Client: The target is a DUF4911 domain-containing protein from Desulfonauticus: MFSCRIYLKIPRSEIAYLKFLIEGWDNLAYFTVIDKYKAVVQLVCSKDYLQQVLFFLKKINSELNIDIIYVKEEI

The starting design is a 78-residue minibinder: MDEEDEEEEAAPFAGANGKARRRALTLISYLLEFFKALIRRNPSRKERMLSRLRRVIRRLAPWLSDEEIDELFDRAFG

Structure prediction before any mutation:
């Protein structure tokens, strides 16, 4: 069940890095490019994994310059 | 040999200088910790997750051998 949406802004050069990092997650999260020119992407994951996904994103932020714009949790 | 400041060989990402290599290894360490948590929640998925993770690691750090990746897996997952 997918219930959380995480909107990120990252440098365009890092989109491939992030996509490959997420590709290994065995479909735990769904990756979508919202605006390739502004490098806005969306991750959709279950709320059961939201904390782990956010923790990972915050750890890699120091390396990929990820800006978490918005997290929308569906109730 | 002093002319090559690359203990981990040049990589297609960022020219494989020491900073770029350290960044890739740091990202890999974060992935390993993340996968430990994922595998703990779903142990039956371990083999599939590690197969996918190896492919990601090869892209992030093309200079790593399969043996070095195996060592990373052994350290992280036992």
């Amino acid at each position: 069940m997918f219930s959380c949406r995480i909107y990120l802004k990252i440098p365009r050069s890092e989109i491939a890095y992030l996509k490959f990092l997420i590709e290994g997650w065995d479909n735990l999260a769904y990756f979508t490019v919202i605006d390739k020119y502004k490098a806005v992407v969306q991750l959709v994951c279950s709320k059961d994994y939201l904390q782990q996904v956010l923790f990972f994103l915050k750890k890699i932020n120091s390396e990929l310059n990820i800006d978490i714009i918005y997290v929308k949790e569906e109730i | 040999m002093d002319e090559e400041d690359e203990e981990e060989e040049a990589a297609p990402f960022a020219g494989a200088n020491g900073k770029a290599r350290r960044r890739a290894l740091t990202l890999i360490s974060y992935l390993l910790e993340f996968f430990k948590a994922l595998i703990r929640r779903n142990p039956s998925r371990k083999e599939r997750m590690l197969s996918r993770l190896r492919r990601v690691i090869r892209r992030l750090a093309p200079w790593l051998s399969d043996e070095e990746i195996d060592e990373l897996f052994d350290r992280a997952f036992g």

How does it sit?

Consultant: Every structure and binding outcome here comes from computation, not measurement. The binder's first helix lays Leu27, Tyr30, Leu31, Phe34, Phe35 and Leu38 across a largely hydrophobic surface that includes target Trp25, Phe56 and Ile60. Its second helix covers target Tyr17, Phe20 and Leu21. Among the salt bridges, binder Arg23 pairs with target Glu14, and binder Arg45, Arg48 and Arg52 all reach target Asp26. Each step is compared with the template, the best design so far.

Client: Does glutamate in place of binder Tyr30 do anything to binding at all?

Consultant: Yes, it weakens predicted binding. The tyrosine lies against target Phe56, Lys59 and Ile60, whereas the variant cannot be placed reliably. A charged carboxylate probably suits that greasy patch less well than a ring.

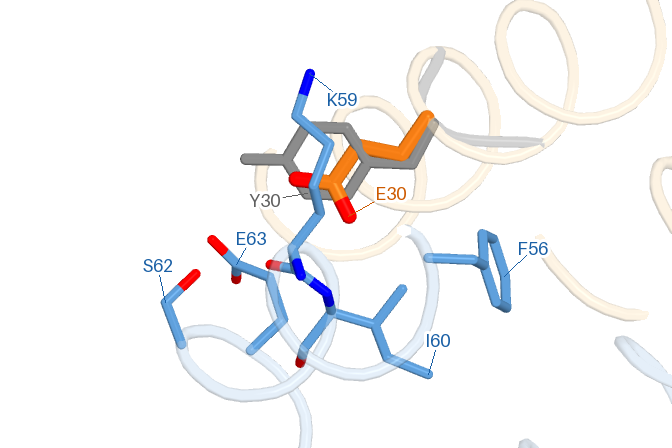
Glutamate in place of binder Tyr30, laid onto the earlier pose near target Phe56, Lys59 and Ile60, with the old side chain gray, the new orange and target residues blue. Throughout, dashed lines are the polar contacts of just the one model drawn; some don't hold up in repeat predictions, and the text doesn't count them.

Client: Can the variant with serine in place of binder Arg41 out-bind the template?

Consultant: No, it is predicted to tie, so the template stays. Arginine rests on target Tyr49, while serine only grazes target Gln52. The arginine's contact seems dispensable in this design.

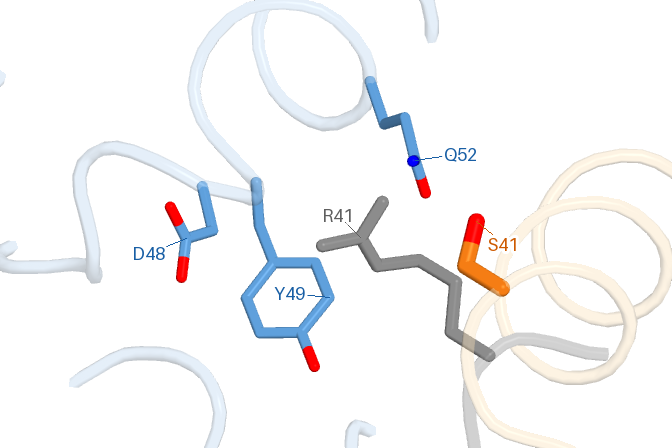
Serine in place of binder Arg41, with target Asp48, Tyr49 and Gln52.

Client: Does leucine in place of binder Val56 help or hurt?

Consultant: It helps predicted binding and enters the template. This second-helix position keeps target Phe20 and trades target Leu21 for Gly24, so the longer side chain may fill space left open by the glycine. Elsewhere, binder Arg41 gains target Asp48, while binder Phe35 and Met49 lose target Gly24 and Asp26, respectively.

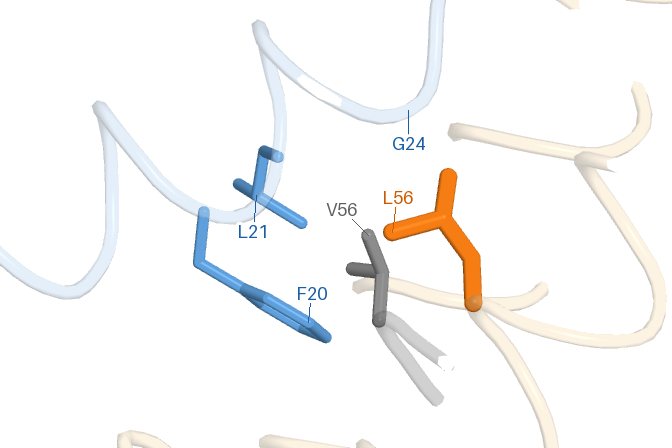
Leucine in place of binder Val56, with target Phe20, Leu21 and Gly24.

Client: True or false: histidine in place of Tyr30, leucine in place of Phe34 and alanine in place of Leu60 would together cost the binder some binding.

Consultant: True, the prediction is a loss. Histidine keeps the tyrosine's packing but drops the template's hydrogen bond to target Ser62. Leucine loses target Val53, and alanine loses target Tyr17 and Leu21. All three side chains shrink, but this step cannot apportion the blame.

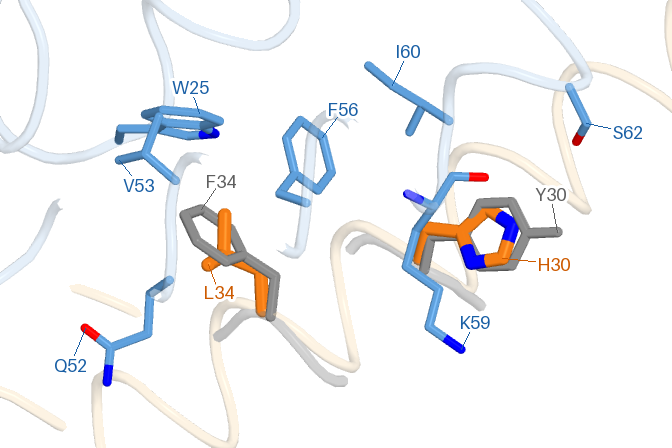
Leucine in place of binder Phe34 and histidine in place of binder Tyr30, with target Trp25, Val53, Phe56 and Ser62.

Client: Does leucine in place of Phe34, alone, make this binder weaker?

Consultant: Yes, it is modelled as weaker. Leucine still meets target Trp25, Gln52 and Phe56, but no longer Val53. The larger, flat ring probably fills this aromatic-lined site more completely.

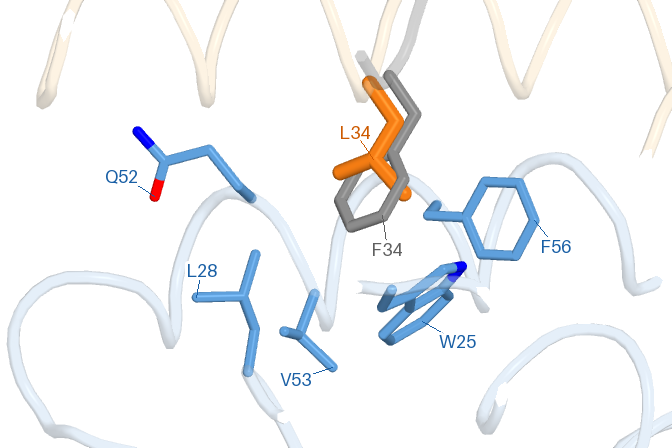
Leucine in place of binder Phe34, with target Trp25, Gln52, Val53 and Phe56.

Client: Is histidine in place of binder Thr26 likely to hurt the interaction?

Consultant: No, the predicted interaction stays about the same, and threonine remains. Both residues lean on target Glu63, and histidine adds a hydrogen bond to it. That bond may do little more than replace one to water.

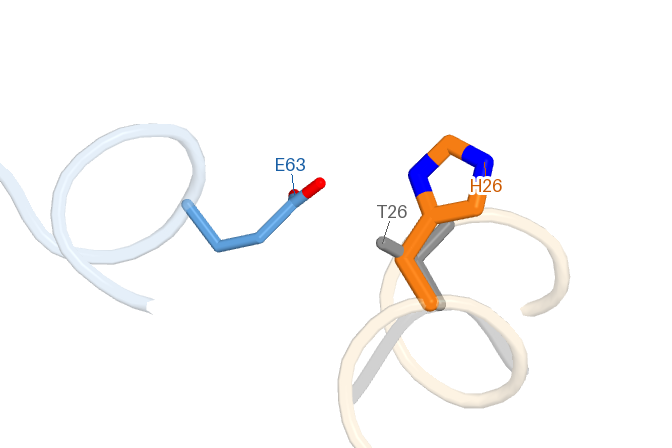
Histidine in place of binder Thr26, with target Glu63.

Client: In the binder, do histidine in place of Tyr30, glutamate in place of Arg48 and aspartate in place of Arg52 together affect binding at all?

Consultant: Yes, they greatly weaken predicted binding. Both arginines form salt bridges with target Asp26, so two acids there could repel it. The tyrosine that bonds to target Ser62 changes too, and with no trustworthy pose the cause remains uncertain.

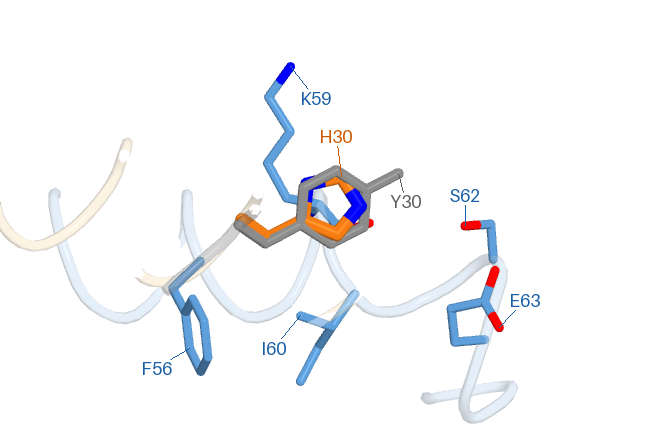
Histidine in place of binder Tyr30, with target Phe56, Lys59, Ile60 and Ser62.

Client: Can leucine in place of binder Ala37 beat the template?

Consultant: Yes, it is predicted to bind better, and the swap is kept. Alanine only brushes target Gln52, while leucine reaches target Phe55, plausibly extending the first helix's hydrophobic contact. Binder Asn42 also settles against target Tyr49, although binder Arg41 loses target Asp48 and binder Leu56 loses target Gly24.

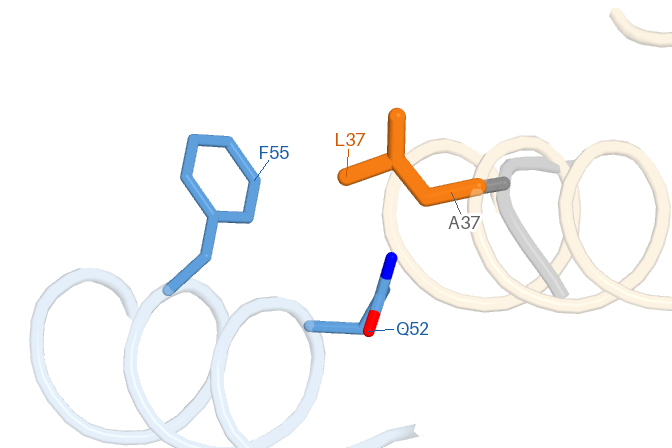
Leucine in place of binder Ala37, with target Gln52 and Phe55.

Client: Does phenylalanine in place of binder Asn42 help or hurt?

Consultant: It hurts computed binding. The loop asparagine hydrogen-bonds to target Tyr49; phenylalanine touches target Asp48 and Tyr49 but cannot make that bond. Binder Arg41 also loses target Tyr49, and binder Arg45 loses target Asp26, suggesting that the bulky ring disturbs the loop.

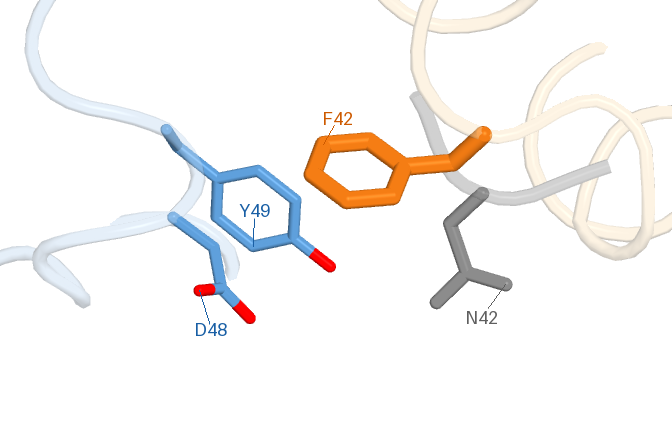
Phenylalanine in place of binder Asn42, with target Asp48 and Tyr49.

Client: True or false: isoleucine in place of binder Leu37 would cost some binding.

Consultant: True, binding is expected to drop. Isoleucine misses target Phe55 and only skims Gln52. Binder Asn42 loses its hold on target Tyr49, though binder Phe34 gains target Leu28. Isoleucine branches closer to the backbone, so shape seems to matter here as well as hydrophobicity.

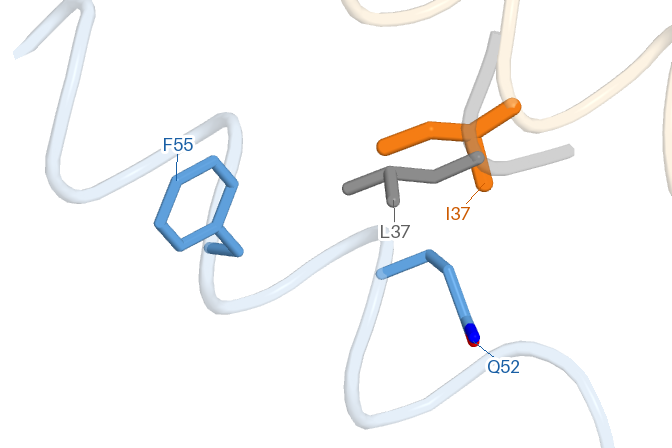
Isoleucine in place of binder Leu37, with target Gln52 and Phe55.

Client: Does isoleucine in place of Arg23 make the binder weaker?

Consultant: Yes, far weaker in the prediction. Arginine pairs with target Glu14, lies against target Tyr17 and hydrogen-bonds to the backbone of target Glu63. Isoleucine can supply neither polar link, and the variant has no dependable placement, so the arginine probably anchors this end of the helix.

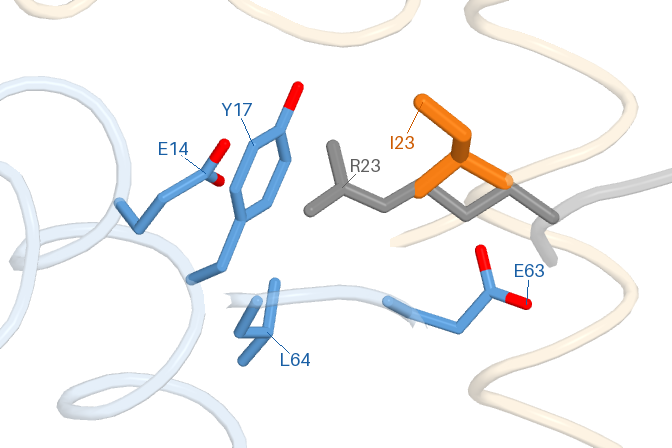
Isoleucine in place of binder Arg23, with target Glu14, Tyr17 and Glu63.

Client: Are arginine in place of Thr26, leucine in place of Phe34 and lysine in place of Arg45, all in the binder, likely to hurt?

Consultant: Yes, they are predicted to hurt badly. The new arginine adds a salt bridge to target Glu63, but leucine loses target Val53, and lysine does not maintain the links to target Asp26. The leucine swap is unfavorable alone and probably contributes, though its share is unknown.

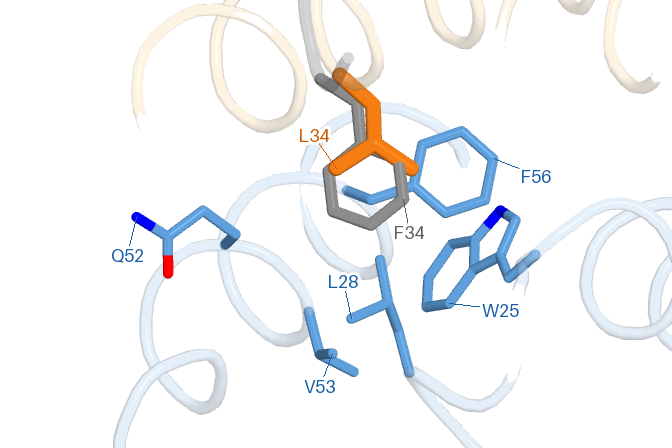
Leucine in place of binder Phe34, with target Trp25, Leu28, Val53 and Phe56.

Client: Does asparagine in place of binder Leu37 do anything to binding?

Consultant: Yes, it weakens modelled binding. Asparagine gives up target Phe55 and hardly reaches Gln52. Binder Leu38 also loses packing with target Gln52, as do binder Arg41 and Asn42 with target Tyr49. A polar amide seems a poor substitute beside that aromatic ring.

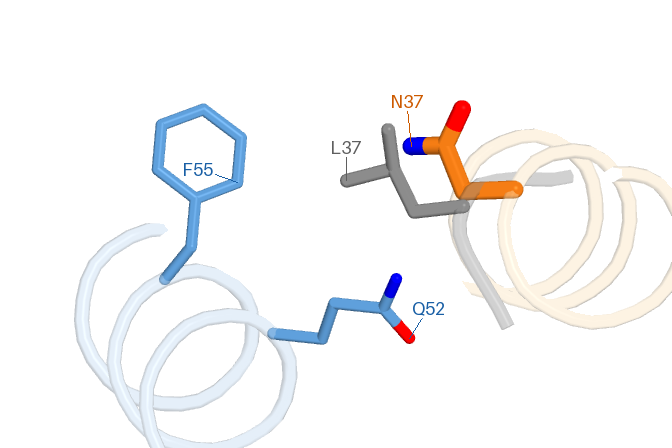
Asparagine in place of binder Leu37, with target Gln52 and Phe55.

Client: Can a binder with alanine in place of Leu27, lysine in place of Arg45 and asparagine in place of Arg52 out-bind the template?

Consultant: Yes, it is predicted to, and all three swaps carry forward. Alanine retains little of leucine's contact with target Tyr17, Ile60 and Glu63, lysine finds no lasting partner, and asparagine replaces a salt bridge to target Asp26 with a hydrogen bond. Those changes do not explain the gain. A small shift in seating might, since binder Glu33, Leu37 and Leu56 gain target Phe55, Gln52 and Gly24, respectively. No single swap can take the credit.

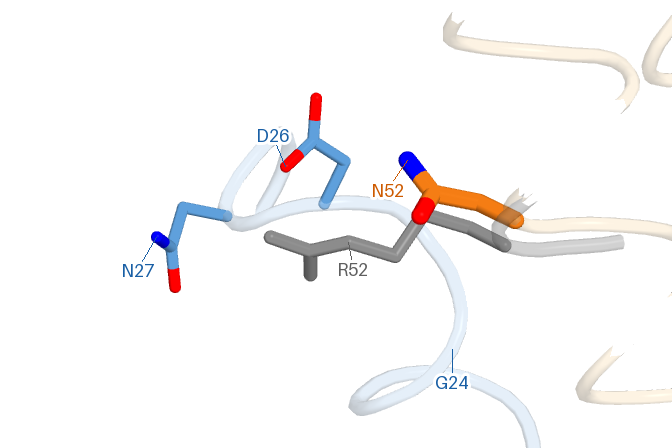
Asparagine in place of binder Arg52, with target Gly24, Asp26 and Asn27.

Client: On this template, does leucine in place of binder Phe34 help or hurt?

Consultant: It hurts predicted binding by a large margin. Target Val53 again drops out of reach, and binder Arg23 loses its hydrogen bond to the backbone of target Glu63. The poorer fit may be felt along the helix.

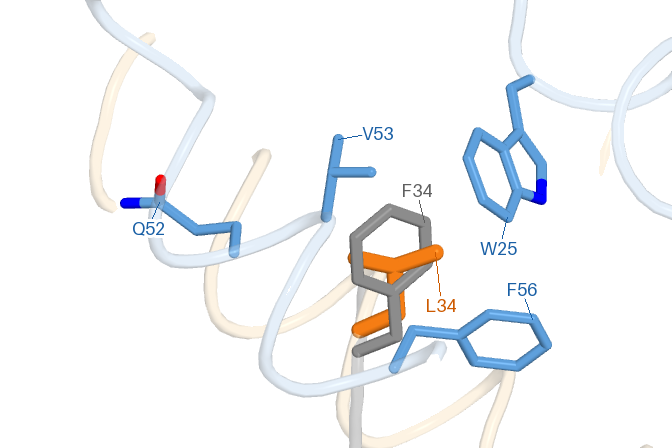
Leucine in place of binder Phe34, with target Trp25, Gln52, Val53 and Phe56.

Client: True or false: phenylalanine in place of binder Met49 would cost some binding.

Consultant: False; it gains predicted binding and joins the template. Methionine scarcely meets target Tyr49, whereas phenylalanine sits against it, probably benefiting from contact between the rings. Binder Phe34 gains target Leu28 and binder Arg41 gains target Gln52, although binder Asn52 loses its hydrogen bond to target Asp26.

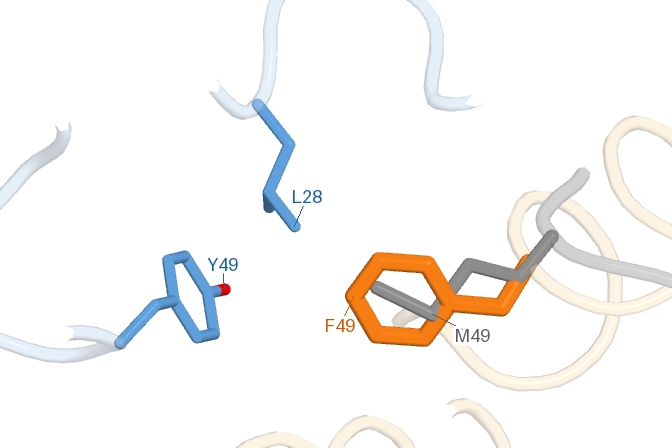
Phenylalanine in place of binder Met49, with target Leu28 and Tyr49.

Client: With that ring added, does leucine in place of Phe34 make the binder weaker?

Consultant: Yes, it is computed to be much weaker. Leucine loses both target Leu28 and Val53, and binder Arg41 stops packing against target Asp48 and Gln52. Binder Asn52 regains its bond to target Asp26, apparently too little to compensate.

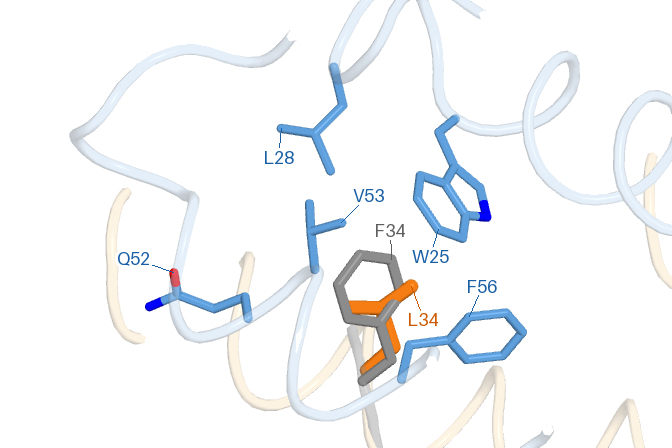
Leucine in place of binder Phe34, with target Trp25, Leu28, Gln52, Val53 and Phe56.

Client: Which design comes out best overall?

Consultant: The current template, predicted to bind far better than the start and with a confidently modelled interface. It carries Ala27, Leu37, Lys45, Phe49, Asn52 and Leu56: MDEEDEEEEAAPFAGANGKARRRALTAISYLLEFFKLLIRRNPSKKERFLSNLRRLIRRLAPWLSDEEIDELFDRAFG

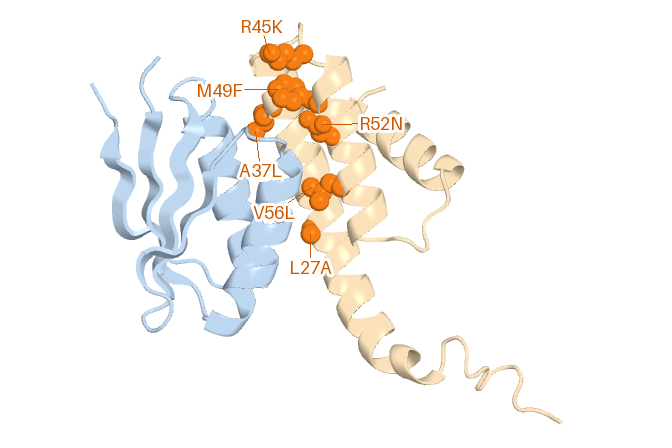
The whole final complex, target pale blue and binder pale orange, with side chains that differ from the start as orange spheres.

Client: What does this target want from a binder?

Consultant: The predictions favor a hydrophobic first-helix face with polar anchors at either end. Binder Phe34 fills the site around target Trp25, Val53 and Phe56, binder Tyr30 covers target Phe56 and Ile60, and binder Leu37 reaches target Phe55. Flanking them, binder Arg23 pairs with target Glu14, and binder Asn42 bonds to target Tyr49. On the second helix, they favor binder Phe49 against target Tyr49 and binder Leu56 against target Phe20.

They argue against leucine at binder position 34, glutamate at 30, isoleucine at 23, isoleucine or asparagine at 37, and phenylalanine at 42. Acids facing target Asp26 look risky, and binder Ala27, Lys45 and Asn52 look favorable, but both judgments rest on grouped swaps. The single swaps that raise predicted binding all put a larger hydrophobic side chain against one of the target's aromatic rings, though added bulk does not pay at binder position 42, where it displaces a hydrogen-bonding loop residue.